Side-chain changes in a nanobody against an ACT domain-containing protein

The target, an ACT domain-containing protein: MHKDFVLIPDDQPGVMARLGEACGAADISIEGISAFTGQGKGVVHVLVPDAEHALTVLEDAGLDVRAARDVVVVDIADRPGAMGEICRKIADAGINIEQAYLATGGRMVMVVDKVVEARELVGGTD

The starting nanobody, numbered sequentially along the chain: QVQLVESGGGLVQAGGSLRLSCAASGSNSIFLTMGWYRQAPGKQRELVAAITYRGITNYADSVKGRFTLSRDNAKNTVYLQMNSLKPEDTAVYYCNVNIEVEYWGQGTQVTVSS

All structures and binding effects described here were predicted by computation, and none was measured.

1. With valine in place of Phe31, the predicted interaction with the target suffered. This CDR1 phenylalanine had rested against target Phe5, Ala51, Leu55 and Ala68, with a backbone hydrogen bond to Ala68. The variant could not be placed reliably, perhaps because valine was too short for that hydrophobic patch. The starting design remained the current lead.

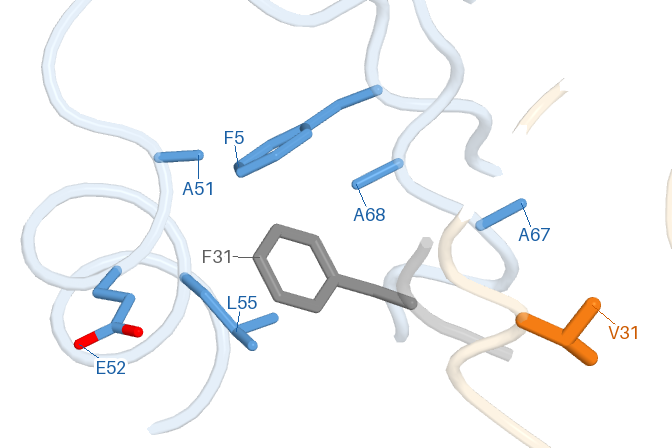
Valine (orange) in place of Phe31 (gray), with target residues in blue, including Phe5, Ala51, Leu55 and Ala68. These views use one predicted model apiece and draw its polar contacts as dashes; only those that persist from model to model count as bonds in the text.

2. Putting aspartate in place of Asn98 enhanced predicted affinity. This CDR3 residue kept its backbone hydrogen bond to target Arg66 and added salt bridges to target Lys41 and Arg66. A negative charge on a side chain of nearly the same shape probably suited these basic neighbors. The variant became the current lead.

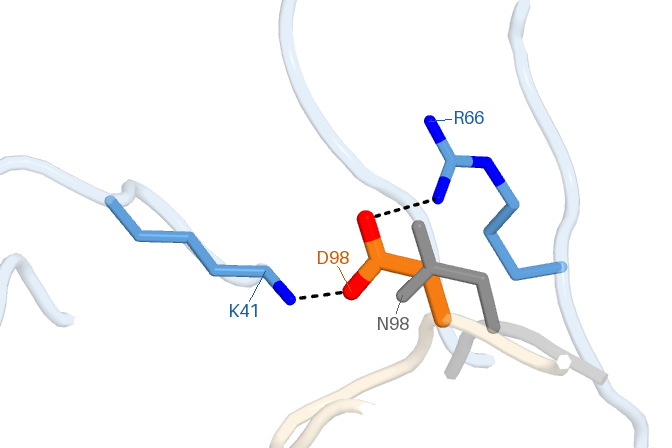
Aspartate in place of Asn98, with target Lys41 and Arg66.

3. According to the model, tyrosine in place of Asn28 likely enhanced binding. The CDR1 asparagine had hydrogen-bonded to the target backbone at Asp70 and Val112 and touched Val115. Tyrosine instead lay against target Val6, Ala67, Ala68 and Arg69 and hydrogen-bonded to Arg69, apparently a good site for a ring with a polar tip. The nanobody shifted, so that its Ser29 bonded to target Lys3 and Ala68 while its Phe31 left the hydrophobic patch. Tyr28 was carried forward with Asp98.

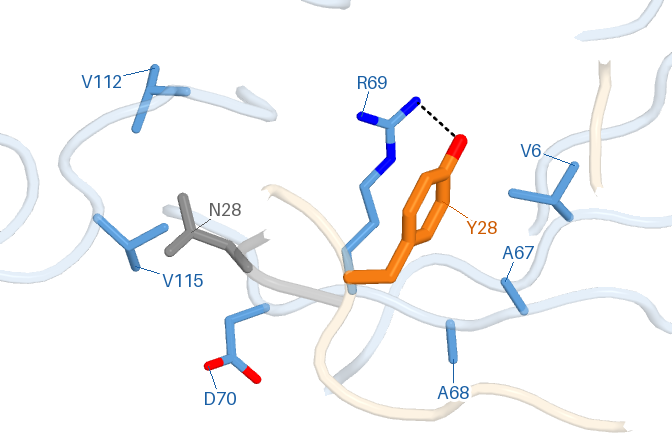
Tyrosine in place of Asn28, with target Val6, Ala67 through Asp70, Val112 and Val115.

4. The sequence with arginine in place of Ile99 was predicted to bind far more loosely. In CDR3, isoleucine had nestled against target Val6, Arg66 and Ala67. No dependable complex emerged, plausibly because a positive charge fitted poorly on a partly nonpolar surface beside Arg66. The change was dropped.

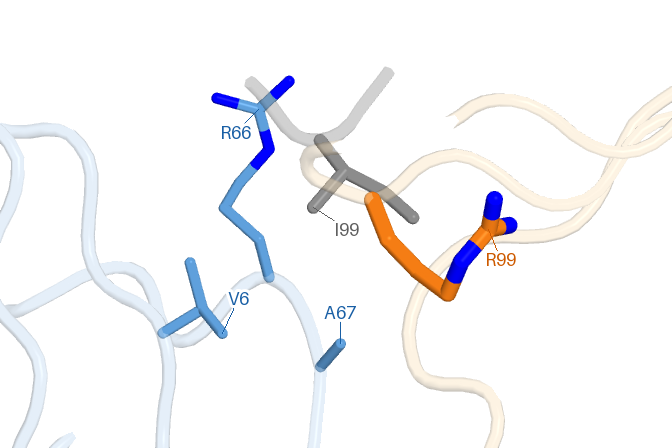
Arginine in place of Ile99, with target Val6, Arg66 and Ala67.

5. For lysine in place of Tyr53, the model returned essentially unaltered binding. This CDR2 position exchanged a hydrogen bond to target Glu52 for a salt bridge and still leaned on target Leu55. The trade seemed about even, and the current lead kept tyrosine.

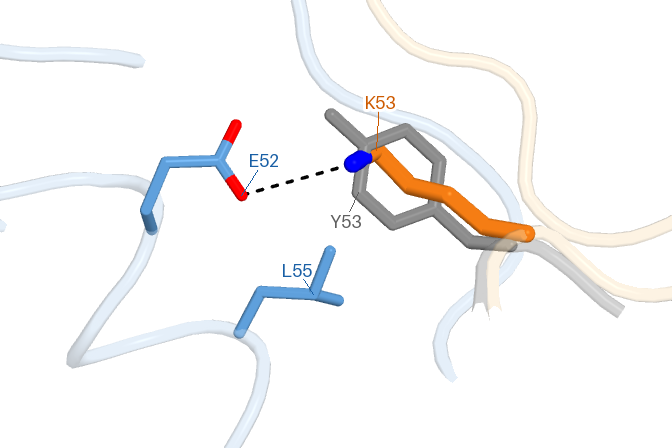
Lysine in place of Tyr53, with target Glu52 and Leu55.

6. With phenylalanine in place of Leu32, the modelled interaction was practically unaffected. Like leucine, the ring at this CDR1 position met target Leu55, Glu59, Val65 and Arg66, though it missed Ala67. The backbone pairing with Arg66 survived, and the added bulk found no new partner. Leucine stayed.

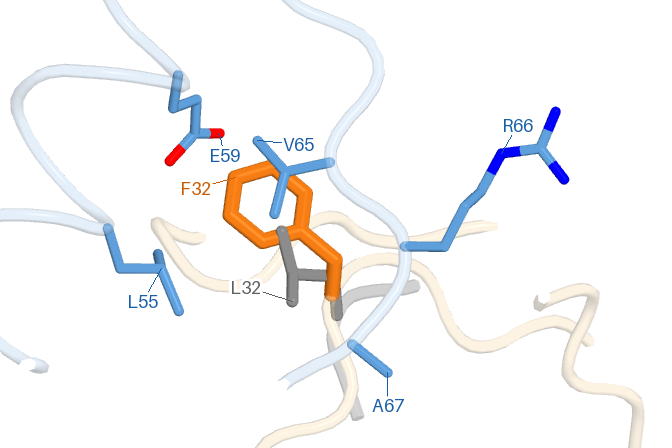
Phenylalanine in place of Leu32, with target Leu55, Glu59 and Val65 through Ala67.

7. Asparagine in place of Tyr53 was roughly neutral for predicted affinity. The shorter side chain lost the hydrogen bond to target Glu52 and only grazed Leu55, while binder Glu100 gained a backbone hydrogen bond to target Lys41. Tyrosine's contacts thus appeared dispensable, though the current lead was unchanged.

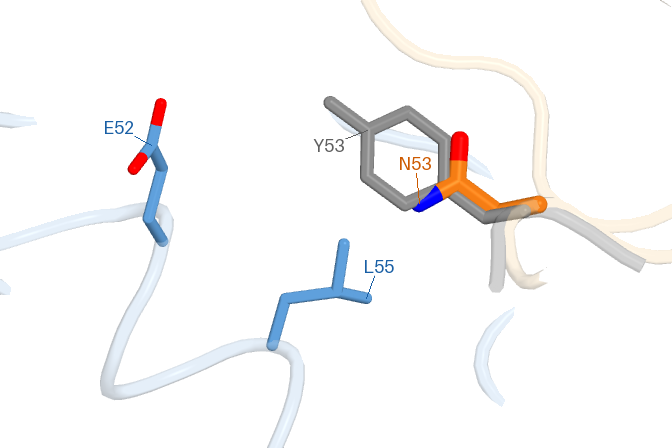
Asparagine in place of Tyr53, with target Glu52 and Leu55.

8. By the model's account, glutamate in place of Phe31 together with tryptophan in place of Asp98 likely diminished binding greatly. In the current lead, Phe31 only brushed target Arg66, whereas Asp98 formed a salt bridge with it. Removing that bridge may have hurt, but with two changes and no trustworthy structure, the cause stayed open. Neither was kept.

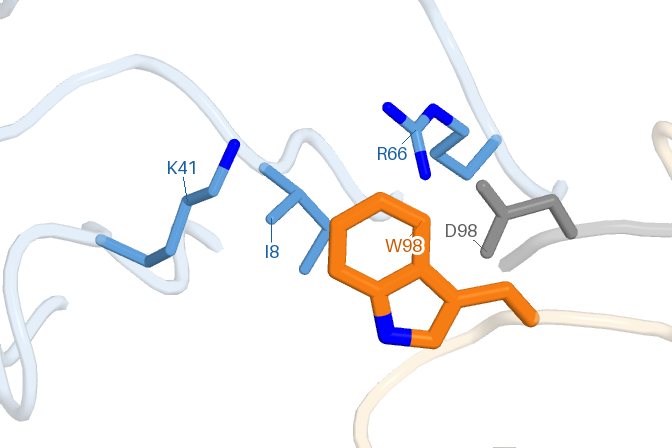
Tryptophan in place of Asp98, with target Ile8, Lys41 and Arg66.

9. The sequence with tyrosine in place of Ser27 was computed to bind about as tightly as before. The CDR1 serine had scarcely reached target Arg69 and Glu98, while tyrosine lay against both and hydrogen-bonded to Arg69. Binder Tyr28 lost its own bond to that arginine, possibly cancelling the gain. Serine was retained.

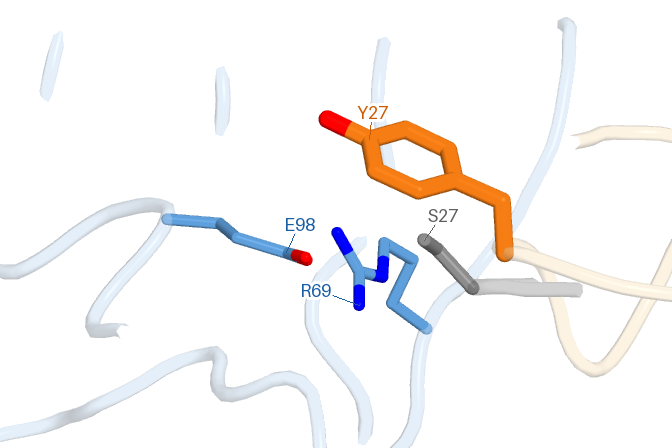
Tyrosine in place of Ser27, with target Arg69 and Glu98.

10. For glutamate in place of Asp98, the prediction was much the same binding. The backbone hydrogen bond to target Arg66 disappeared but the salt bridge held, suggesting that charge mattered more than length. The current lead kept aspartate.

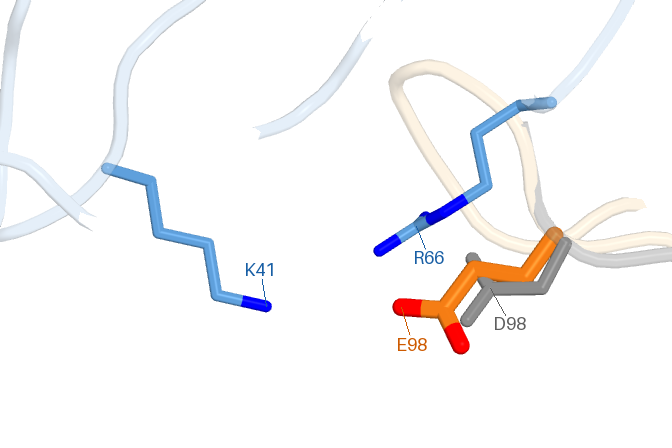
Glutamate in place of Asp98, with target Lys41 and Arg66.

11. With glutamine in place of Ser27 and tryptophan in place of Asp98, the predicted interaction suffered badly. Glutamine contacted target Arg69, and tryptophan lay against target Arg66 without a salt bridge. Binder Arg54 also lost its bridge to target Glu59, and binder Ile99 parted from target Val6. Loss of the acid was a plausible cause, though not isolated here, and both changes were discarded.

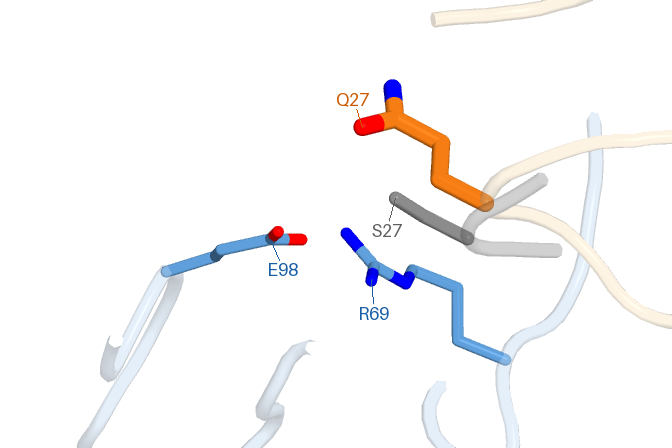
Glutamine in place of Ser27, with target Arg69 and Glu98.

12. Arginine in place of Tyr28 sharply reduced predicted affinity. The ring's contacts with target Val6 and Ala67 through Arg69 gave way to a glancing touch on Asp70, and binder Ser29 lost its bonds to target Lys3 and Ala68. Tyrosine had probably helped seat this part of CDR1, and it stayed.

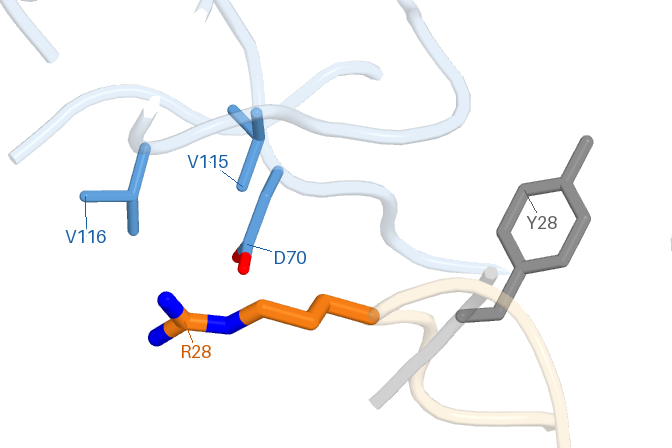
Arginine in place of Tyr28, with the previous binder overlaid on the new pose beside target Asp70, Val115 and Val116.

13. The model indicated that tryptophan in place of Ile99 likely weakened binding severely. No reliable arrangement was found, so the idea that the ring was too large for isoleucine's spot against target Val6, Arg66 and Ala67 remained an inference. Isoleucine was kept.

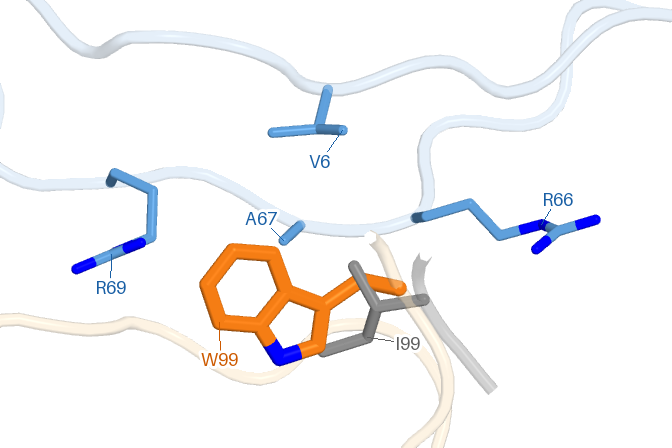
Tryptophan in place of Ile99, with target Val6, Arg66, Ala67 and Arg69.

14. The sequence with threonine in place of Phe31 and arginine in place of Tyr53 was predicted to bind much more loosely. Threonine made no consistent contact, and arginine traded the bond to target Glu52 for a salt bridge to Glu59. Binder Ile30 lost its backbone pairing with target Ala68, and binder Leu32 left target Val65. This suggested an unsettled CDR1, but neither change could be blamed alone, and neither was kept.

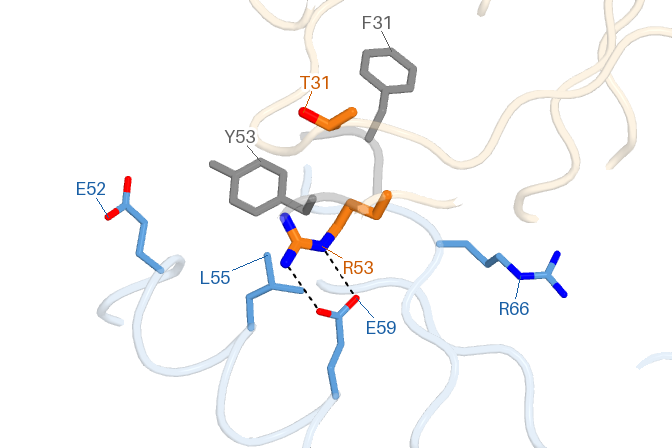
Threonine in place of Phe31 and arginine in place of Tyr53, with target Glu52, Leu55, Glu59 and Arg66.

15. For phenylalanine in place of Asp98, the model returned impaired binding. The ring rested on target Arg66 and the backbone hydrogen bond persisted, but the salt bridge was gone. This single change supported the view that aromatic contact could not replace the negative charge. Aspartate remained.

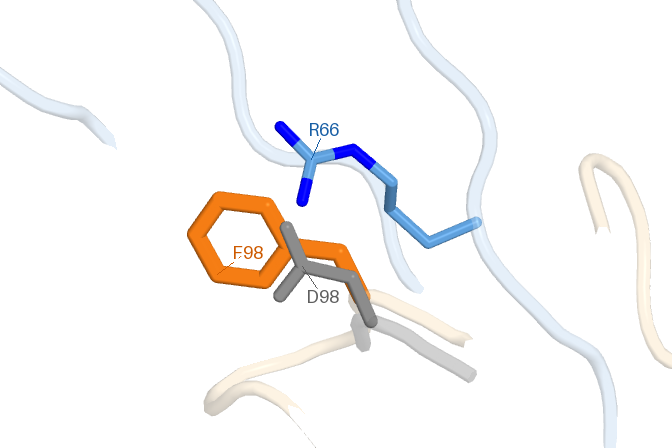
Phenylalanine in place of Asp98, with target Arg66.

16. With valine in place of Leu32, the predicted interaction benefited. Valine gave up target Leu55, Glu59 and Ala67 but kept Val65 and Arg66, including the backbone pairing. Binder Tyr53 and Arg54 settled against target Glu52 and Thr56 respectively, while binder Asp98 lost its backbone bond to Arg66. These contacts did not clearly explain the gain, although valine's preference for an extended backbone may have helped. This variant became the current lead.

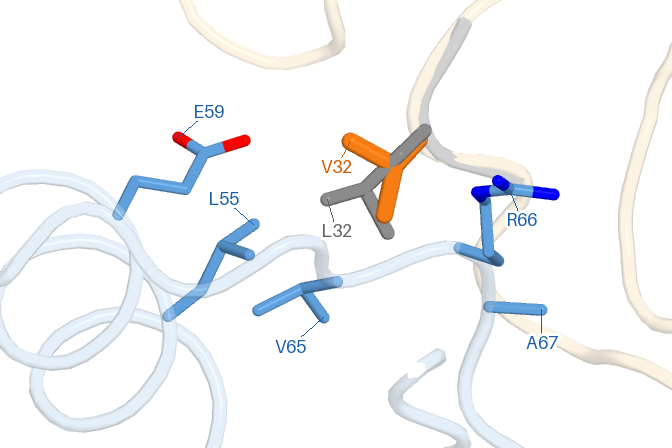
Valine in place of Leu32, with target Leu55, Glu59 and Val65 through Ala67.

17. Glutamine in place of Ser29, combined with isoleucine in place of Phe31, enhanced predicted affinity. Serine had hydrogen-bonded to target Lys3 and Asp70. Glutamine kept the backbone pairing with target Ala68, stretched along Arg69 and Asp70, and bonded to the Asp70 backbone. Isoleucine, like phenylalanine, merely skimmed target Arg66, and binder Ile30 lost touch with target Lys3. The new contacts were glutamine's, but neither change was tested alone. Both were kept.

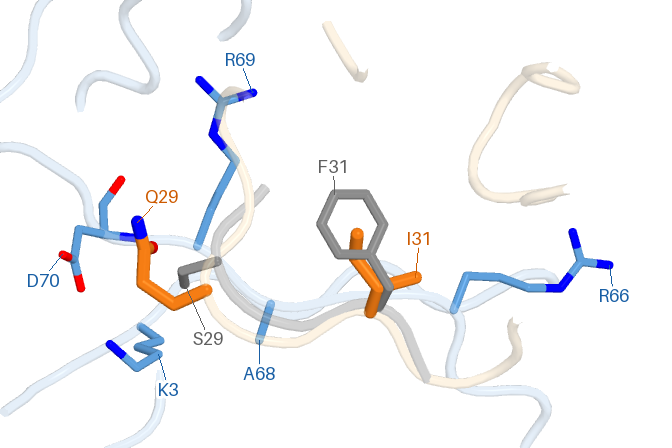
Glutamine in place of Ser29 and isoleucine in place of Phe31, with target Lys3, Arg66 and Ala68 through Asp70.

The best design carried Tyr28, Gln29, Ile31, Val32 and Asp98. It had a confidently modelled interface and was predicted to bind far better than the starting nanobody.

Its sequence: QVQLVESGGGLVQAGGSLRLSCAASGSYQIIVTMGWYRQAPGKQRELVAAITYRGITNYADSVKGRFTLSRDNAKNTVYLQMNSLKPEDTAVYYCNVDIEVEYWGQGTQVTVSS

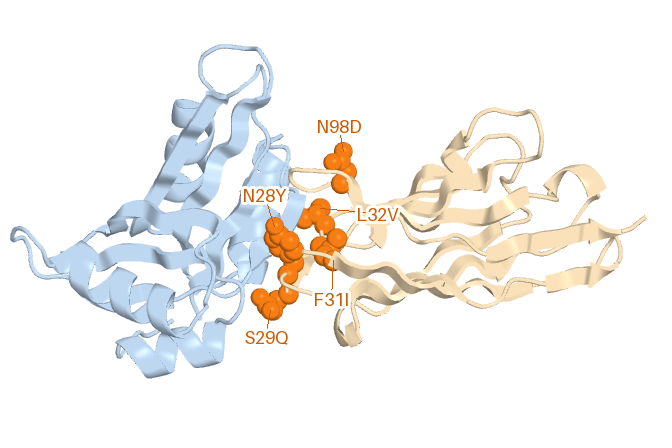
The final complex, with the target pale blue, the binder pale orange and side chains that differ from the start as orange spheres.

Overall, the predictions favored a binder that followed the target from Val65 to Asp70, with binder residues 29, 30 and 32 pairing backbone to backbone with target Ala68 and Arg66. Around that pairing they favored tyrosine at binder position 28 against target Ala67 and Arg69, compact valine at 32, an acid at 98 facing target Arg66, and isoleucine at 99 beside target Val6. Gln29 and Ile31 were favored as a pair.

Binder Arg54 bridged to target Glu59 and Asp60, and binder Glu100 bonded to target His45, but neither was varied. Binder position 27 tolerated tyrosine, and 53 tolerated lysine or asparagine, without predicted gain. The predictions argued against arginine at 28, an aromatic ring instead of the acid at 98, and arginine or tryptophan at 99. They also urged caution at 31, where valine fared worse in the starting design and polar residues appeared only in double variants that did poorly.